Mutational variants of a nanobody designed against a Herbaspirillum Cro/CI family regulator

A helical surface lined with long, polar side chains poses a difficult chemical problem: its groups are already well solvated, and a binder must replace the water it displaces with partners of suitable charge, size and geometry. Here the target was a Cro/CI family transcription regulator from Herbaspirillum, possibly a single domain of it, and the binder was a nanobody (VHH). Nothing was measured in the laboratory; all structures were computed, and each effect was judged from the modelled interface.

Target sequence: MSSHSKHRMLDENIAQGGTPIHSEQGMSPCRASLGQRLKSVRLQLGISQRQFAIALGTAPNHIYQIERGRSMPGAKLLRGMRERFGIDINWLLSGDADYVATTLLERELEKLARQFRHANRSARAMLLKTASFTASASL

Starting nanobody: EVKLVESGGGLVQPGGSLRLSCAASGSSVRLLDMGWYRQTPGKQRDLVADINTEGLTFYGDSVKGRFTISRDNTKNTVYLQMNSLKPEDTAVYYCYGETESNIKYWGQGTQVTVSS

Residues are numbered sequentially along each chain, not by an antibody scheme. All mutations were in the binder, and each variant was made from and compared with the current lead. Initially this was the starting nanobody, which could not be placed on the target with confidence.

Variant 1. Ile51 to Phe in CDR2 and Glu100 to Pro in CDR3 gave a predicted loss. The mutations added an aromatic ring to one loop and exchanged an acid for a backbone constraint in the other. Neither parent nor variant had a reliable pose, so contacts could not explain the result.

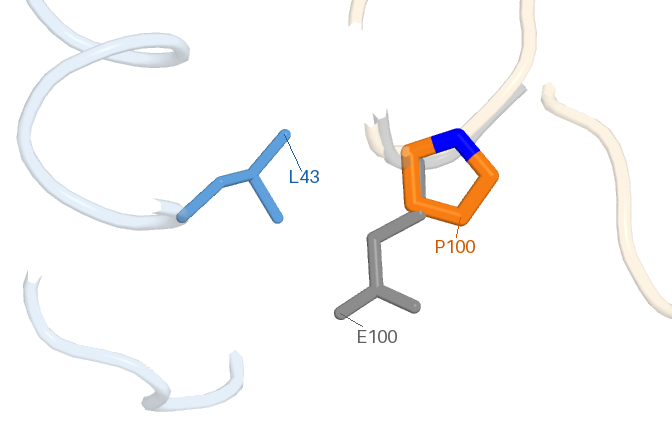
Glu100 to Pro near target Leu43, with the old side chain in gray, the new one in orange and target residues in blue. Only one of the repeated predictions is pictured each time, with dashes for its possible hydrogen bonds; some don't hold up in repeat predictions, and the text doesn't count them.

Variant 2. Asn52 to Met, in CDR2, led to a predicted loss. A short polar amide became a longer hydrophobic chain, but the binding mode remained unresolved and offered no structural explanation.

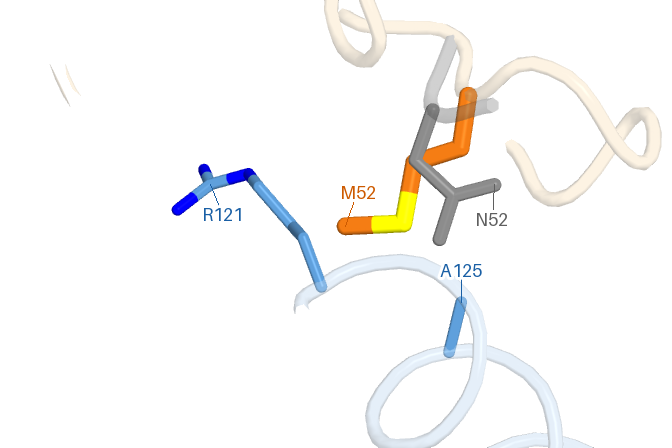
Asn52 to Met, shown with target Arg121 and Ala125.

Variant 3. With Asp50 to Gly and Phe58 to Leu, both in CDR2, the outcome was a predicted loss. The loop gave up a carboxylate and an aromatic ring. Placement was again uncertain, neither mutation could be singled out, and the starting nanobody remained the current lead.

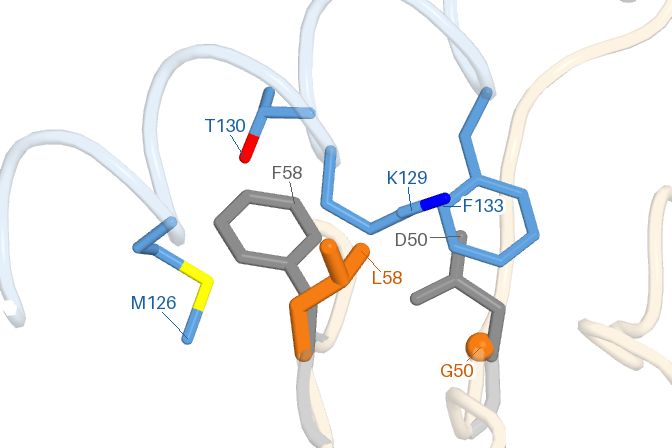
Phe58 to Leu and Asp50 to Gly, with target Met126, Lys129, Thr130 and Phe133.

Variant 4. Asn52 to Ser and Leu56 to Val in CDR2, with Glu98 to Asp and Glu100 to Asp in CDR3, produced a large predicted gain. A defined pose emerged. Ser52 hydrogen-bonded to target Gln49, lay against target Tyr64 and made a backbone hydrogen bond with it. Val56 rested on target Gln49, Pro60, Asn61 and Tyr64. Asp98 formed a salt bridge with target Arg68, whereas Asp100 only grazed target Gln36. Every mutation shortened a side chain without changing its charge, which may have let the loops approach this basic surface more closely, although none was tested alone. This variant became the current lead.

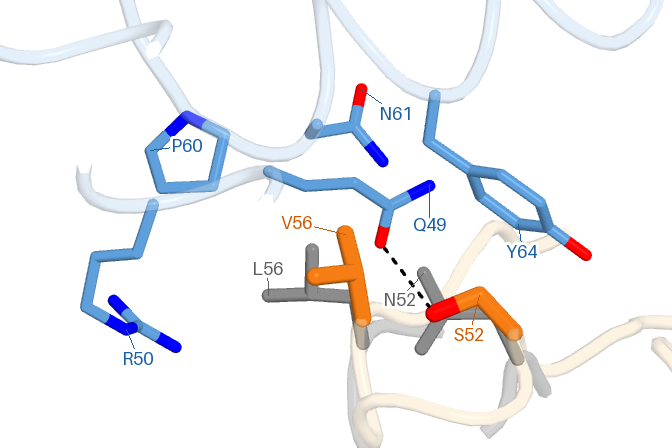
Leu56 to Val and Asn52 to Ser, with target Gln49, Arg50, Pro60, Asn61 and Tyr64.

Variant 5. Asp33 to Leu in CDR1, paired with Ser101 to Asn in CDR3, caused a large predicted loss. Asp33 had formed a salt bridge with target Lys39, while Ser101 had merely brushed target Gln36. The variant had no dependable pose. Removal of the acid seemed the likelier cause, since leucine cannot compensate a lysine's charge.

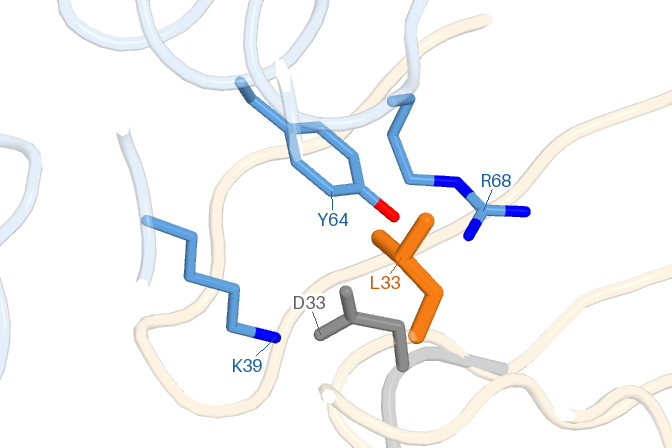
Asp33 to Leu, with target Lys39, Tyr64 and Arg68.

Variant 6. Asp33 to Ser in CDR1 was combined with Ser52 to Leu, Glu54 to Asp and Val56 to Ile in CDR2. The predicted loss was large, and the pose became undefined. Position 33 lost the charge that had paired with target Lys39, and position 52 lost its hydroxyl beside target Gln49. Glu54 had reached target Arg42 for a salt bridge and hydrogen-bonded to the target's Gln49 backbone, distances that a shorter acid might not span. Isoleucine also added bulk near target Pro60 and Tyr64. Any of these changes could have contributed.

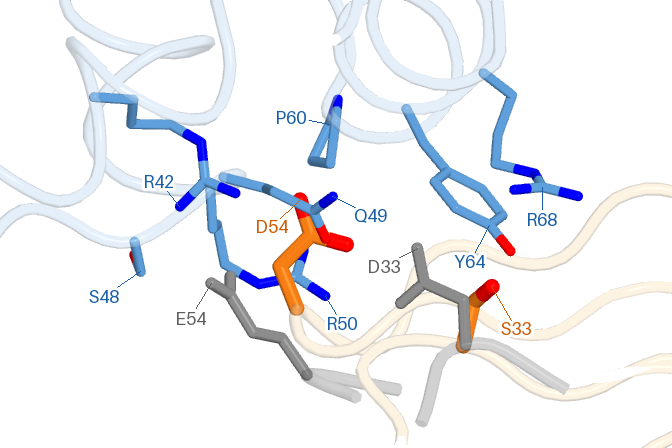
Glu54 to Asp and Asp33 to Ser, with target residues including Arg42, Gln49, Arg50, Tyr64 and Arg68.

Variant 7. Asp50 to Leu and Glu54 to Lys, both in CDR2, resulted in a large predicted loss. Asp50 had hydrogen-bonded to target Tyr64 and formed salt bridges with target Arg68 and Arg70; Glu54 had paired with target Arg42. Neutralizing one acid and reversing the other's charge probably turned attraction toward repulsion, and no credible pose remained.

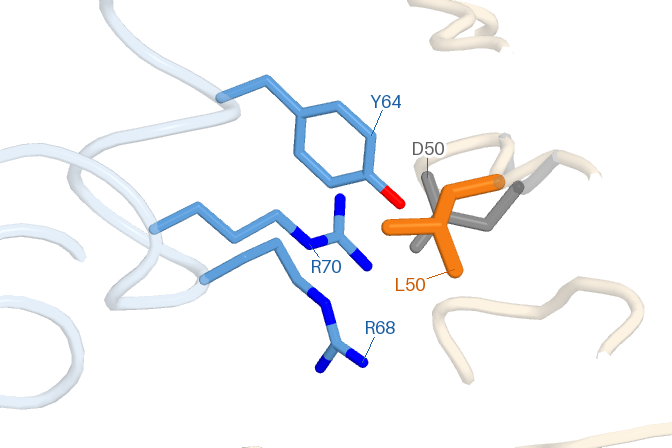
Asp50 to Leu, with target Tyr64, Arg68 and Arg70.

Variant 8. Leu32 to Val in CDR1 and Phe58 to Leu in CDR2 yielded a predicted gain. Leu32 had made no consistent contact, but Val32 lay against target Lys39. Phe58 had rested on target Gln65, whereas Leu58 also reached target Tyr64 and Arg68, perhaps because a smaller, nonplanar side chain settled more easily among them. The pose shifted, and binder Asp33 gained a hydrogen bond to Tyr64 and packing against Tyr64 and Arg68. In exchange, binder Asp50 lost its hydrogen bond to Tyr64 and its salt bridge to target Arg70, and binder Tyr96 lost a hydrogen bond to Arg70. Phe58 to Leu had accompanied a loss in variant 3, but with a different partner mutation and parent. Both mutations were carried into the current lead.

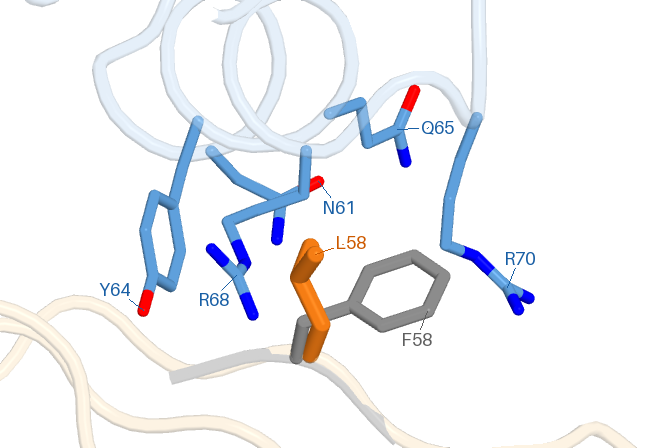
Phe58 to Leu, with target Asn61, Tyr64, Gln65, Arg68 and Arg70.

Variant 9. Tyr96 to Leu, in CDR3, brought a predicted gain. The tyrosine had packed against target Arg68, while the leucine made only marginal contact, and the pose shifted again. New packing at this position therefore did not explain the gain. Removing the ring may have given Arg68 room to settle among the binder's acids. Leu96 was kept in the current lead.

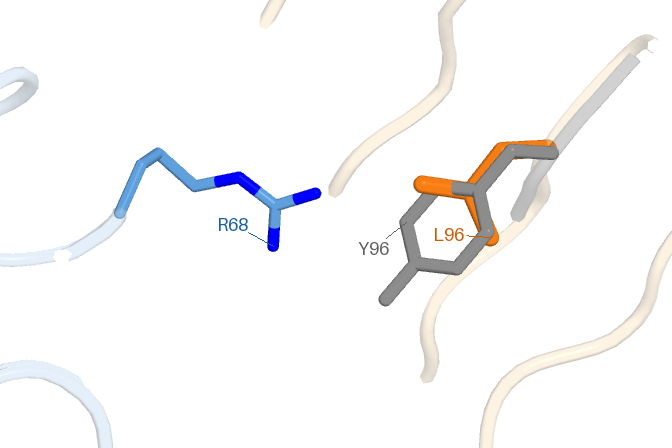
Tyr96 to Leu beside target Arg68.

Variant 10. Asp33 to Ser in CDR1, Ser52 to Arg in CDR2, and Thr99 to Tyr and Ser101 to Glu in CDR3 gave a large predicted loss. Asp33 had by then linked target Lys39 and Arg68 through salt bridges while hydrogen-bonding to target Tyr64. Serine removed that charge, and Arg52 put a long cation where a small hydroxyl had met target Gln49. Either could plausibly account for the absence of a stable pose. Thr99 had bonded to Lys39 through its backbone, and Ser101 had only skimmed target Met27, so their roles were less clear.

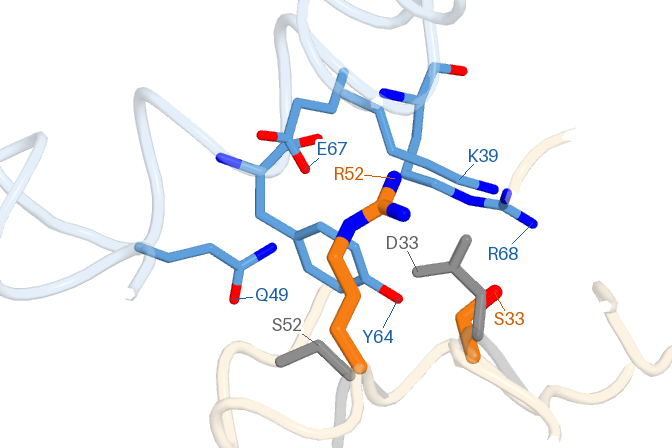
Asp33 to Ser and Ser52 to Arg, with target Lys39, Gln49, Tyr64, Glu67 and Arg68.

Variant 11. For Ser52 to Trp and Val56 to Gln in CDR2, with Asp100 to Met and Lys104 to Arg in CDR3, the predicted loss was large. The variant could not be placed reliably. Ser52 and Val56 had both fitted against target Gln49 and Tyr64, where an indole and a longer polar chain probably caused crowding. Asp100 had been peripheral, lightly touching target Lys39, Ser40 and Leu43. Lys104 had lain close to the like-charged target Arg68, and arginine retained that positive charge.

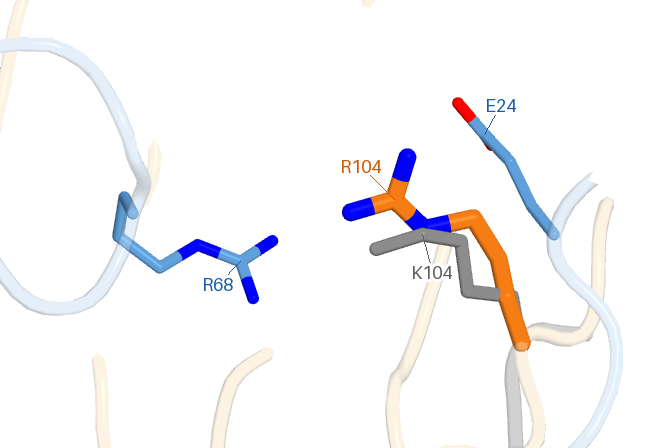
Lys104 to Arg, with target Glu24 and Arg68.

Variant 12. Ile51 to Phe and Tyr59 to Phe, both in CDR2, led to a large predicted loss. Ile51 had made a backbone hydrogen bond with target Tyr64, and Tyr59 had just reached target Arg70. The variant adopted a different pose, with Phe51 against target His7 and Phe59 against target Met9, near the N terminus. A bulkier residue at 51 may have distorted the loop, but the old contacts did not directly explain the move.

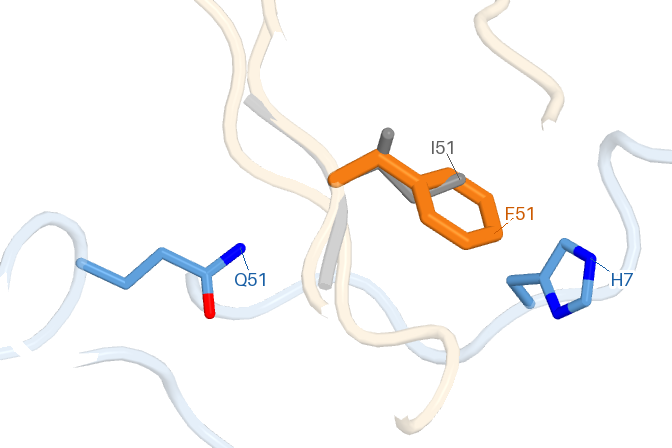
Ile51 to Phe, with target His7 and Gln51.

Variant 13. Val56 to Leu in CDR2, together with Leu96 to Tyr, Asp98 to Tyr and Asp100 to Asn in CDR3, produced a large predicted loss. No trustworthy pose was found. Positions 56 and 96 returned to their bulkier starting residues, beside target Tyr64 and Arg68 respectively. Tyr98 could not replace the salt bridges from Asp98 to target Lys39 and Arg68, and Asn100 removed another nearby negative charge. Crowding and lost charge pairing were both plausible causes.

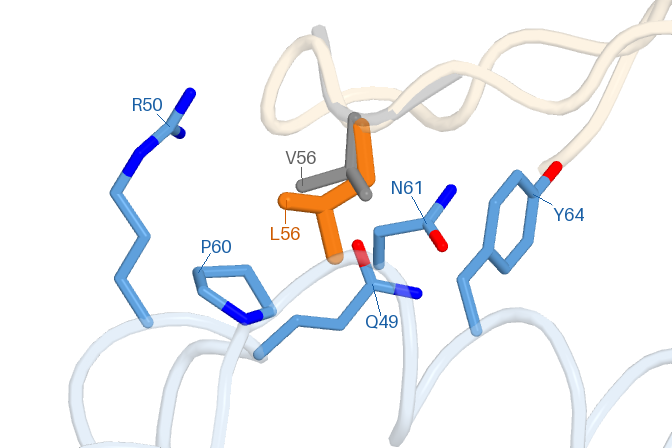
Val56 to Leu, with target Gln49, Arg50, Pro60, Asn61 and Tyr64.

Variant 14. Gly55 to Arg in CDR2 and Leu96 to Asp in CDR3 caused a large predicted loss. Gly55 had made no persistent contact and Leu96 had hardly met target Arg68, so contacts did not explain why the pose was lost. The CDR2 turn may have needed glycine's flexibility, or Asp96 may have been unfavorable among the binder's other acids.

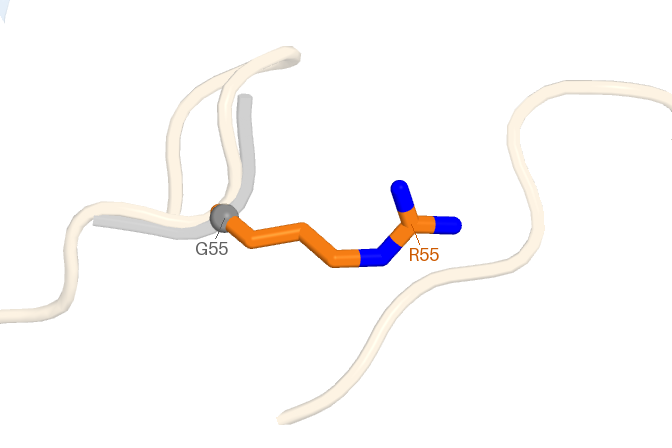
Gly55 to Arg, with no target residue near enough to be drawn.

Variant 15. Val32 to Leu in CDR1 and Lys104 to Leu in CDR3 resulted in a large predicted loss, with no well-defined pose. Val32 no longer made a consistent target contact in the current lead, and replacing Lys104 should have relieved repulsion from target Arg68. The contacts thus gave no explanation, and an indirect effect on loop shape remained possible.

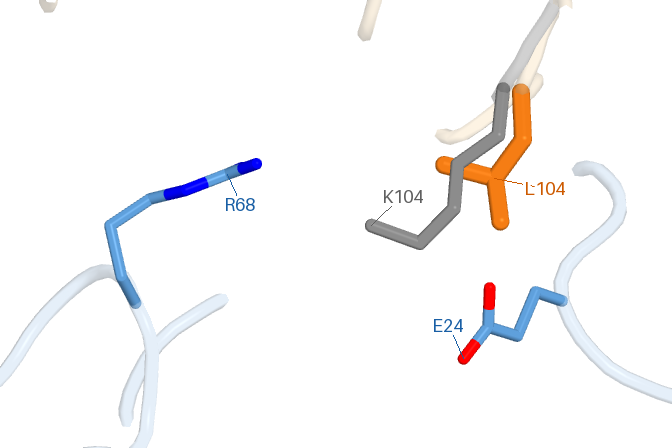
Lys104 to Leu, with target Glu24 and Arg68.

Variant 9 was the best design overall, with a confidently modelled interface and a large predicted gain over the start. It carried Leu32 to Val, Asn52 to Ser, Leu56 to Val, Phe58 to Leu, Tyr96 to Leu, Glu98 to Asp and Glu100 to Asp.

Final nanobody: EVKLVESGGGLVQPGGSLRLSCAASGSSVRLVDMGWYRQTPGKQRDLVADISTEGVTLYGDSVKGRFTISRDNTKNTVYLQMNSLKPEDTAVYYCLGDTDSNIKYWGQGTQVTVSS

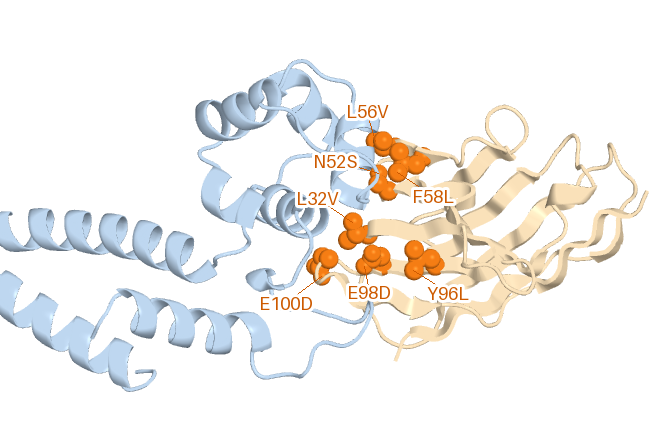
The final complex, with the target in pale blue, the binder in pale orange and side chains that differ from the start as orange spheres.

For this target, the predictions favored well-placed acids around a compact CDR2. Binder Asp33 and Asp98 paired with target Lys39 and Arg68, Asp50 with Arg68, and Glu54 with target Arg50 in the final pose. Around target Tyr64, the preferred binder residues were a small hydroxyl at 52 and modest aliphatic side chains at 56 and 58, with the backbone of Ile51 supplying a hydrogen bond. Leucine was favored over tyrosine at 96, the only gain traced to a single mutation.

The predictions argued against removing or reversing those acids, enlarging positions 51, 52 or 56, and assuming that residues with little contact, such as Val32 and Gly55, were free to change. Because most mutations were tested in groups, these preferences remained inferences about individual positions.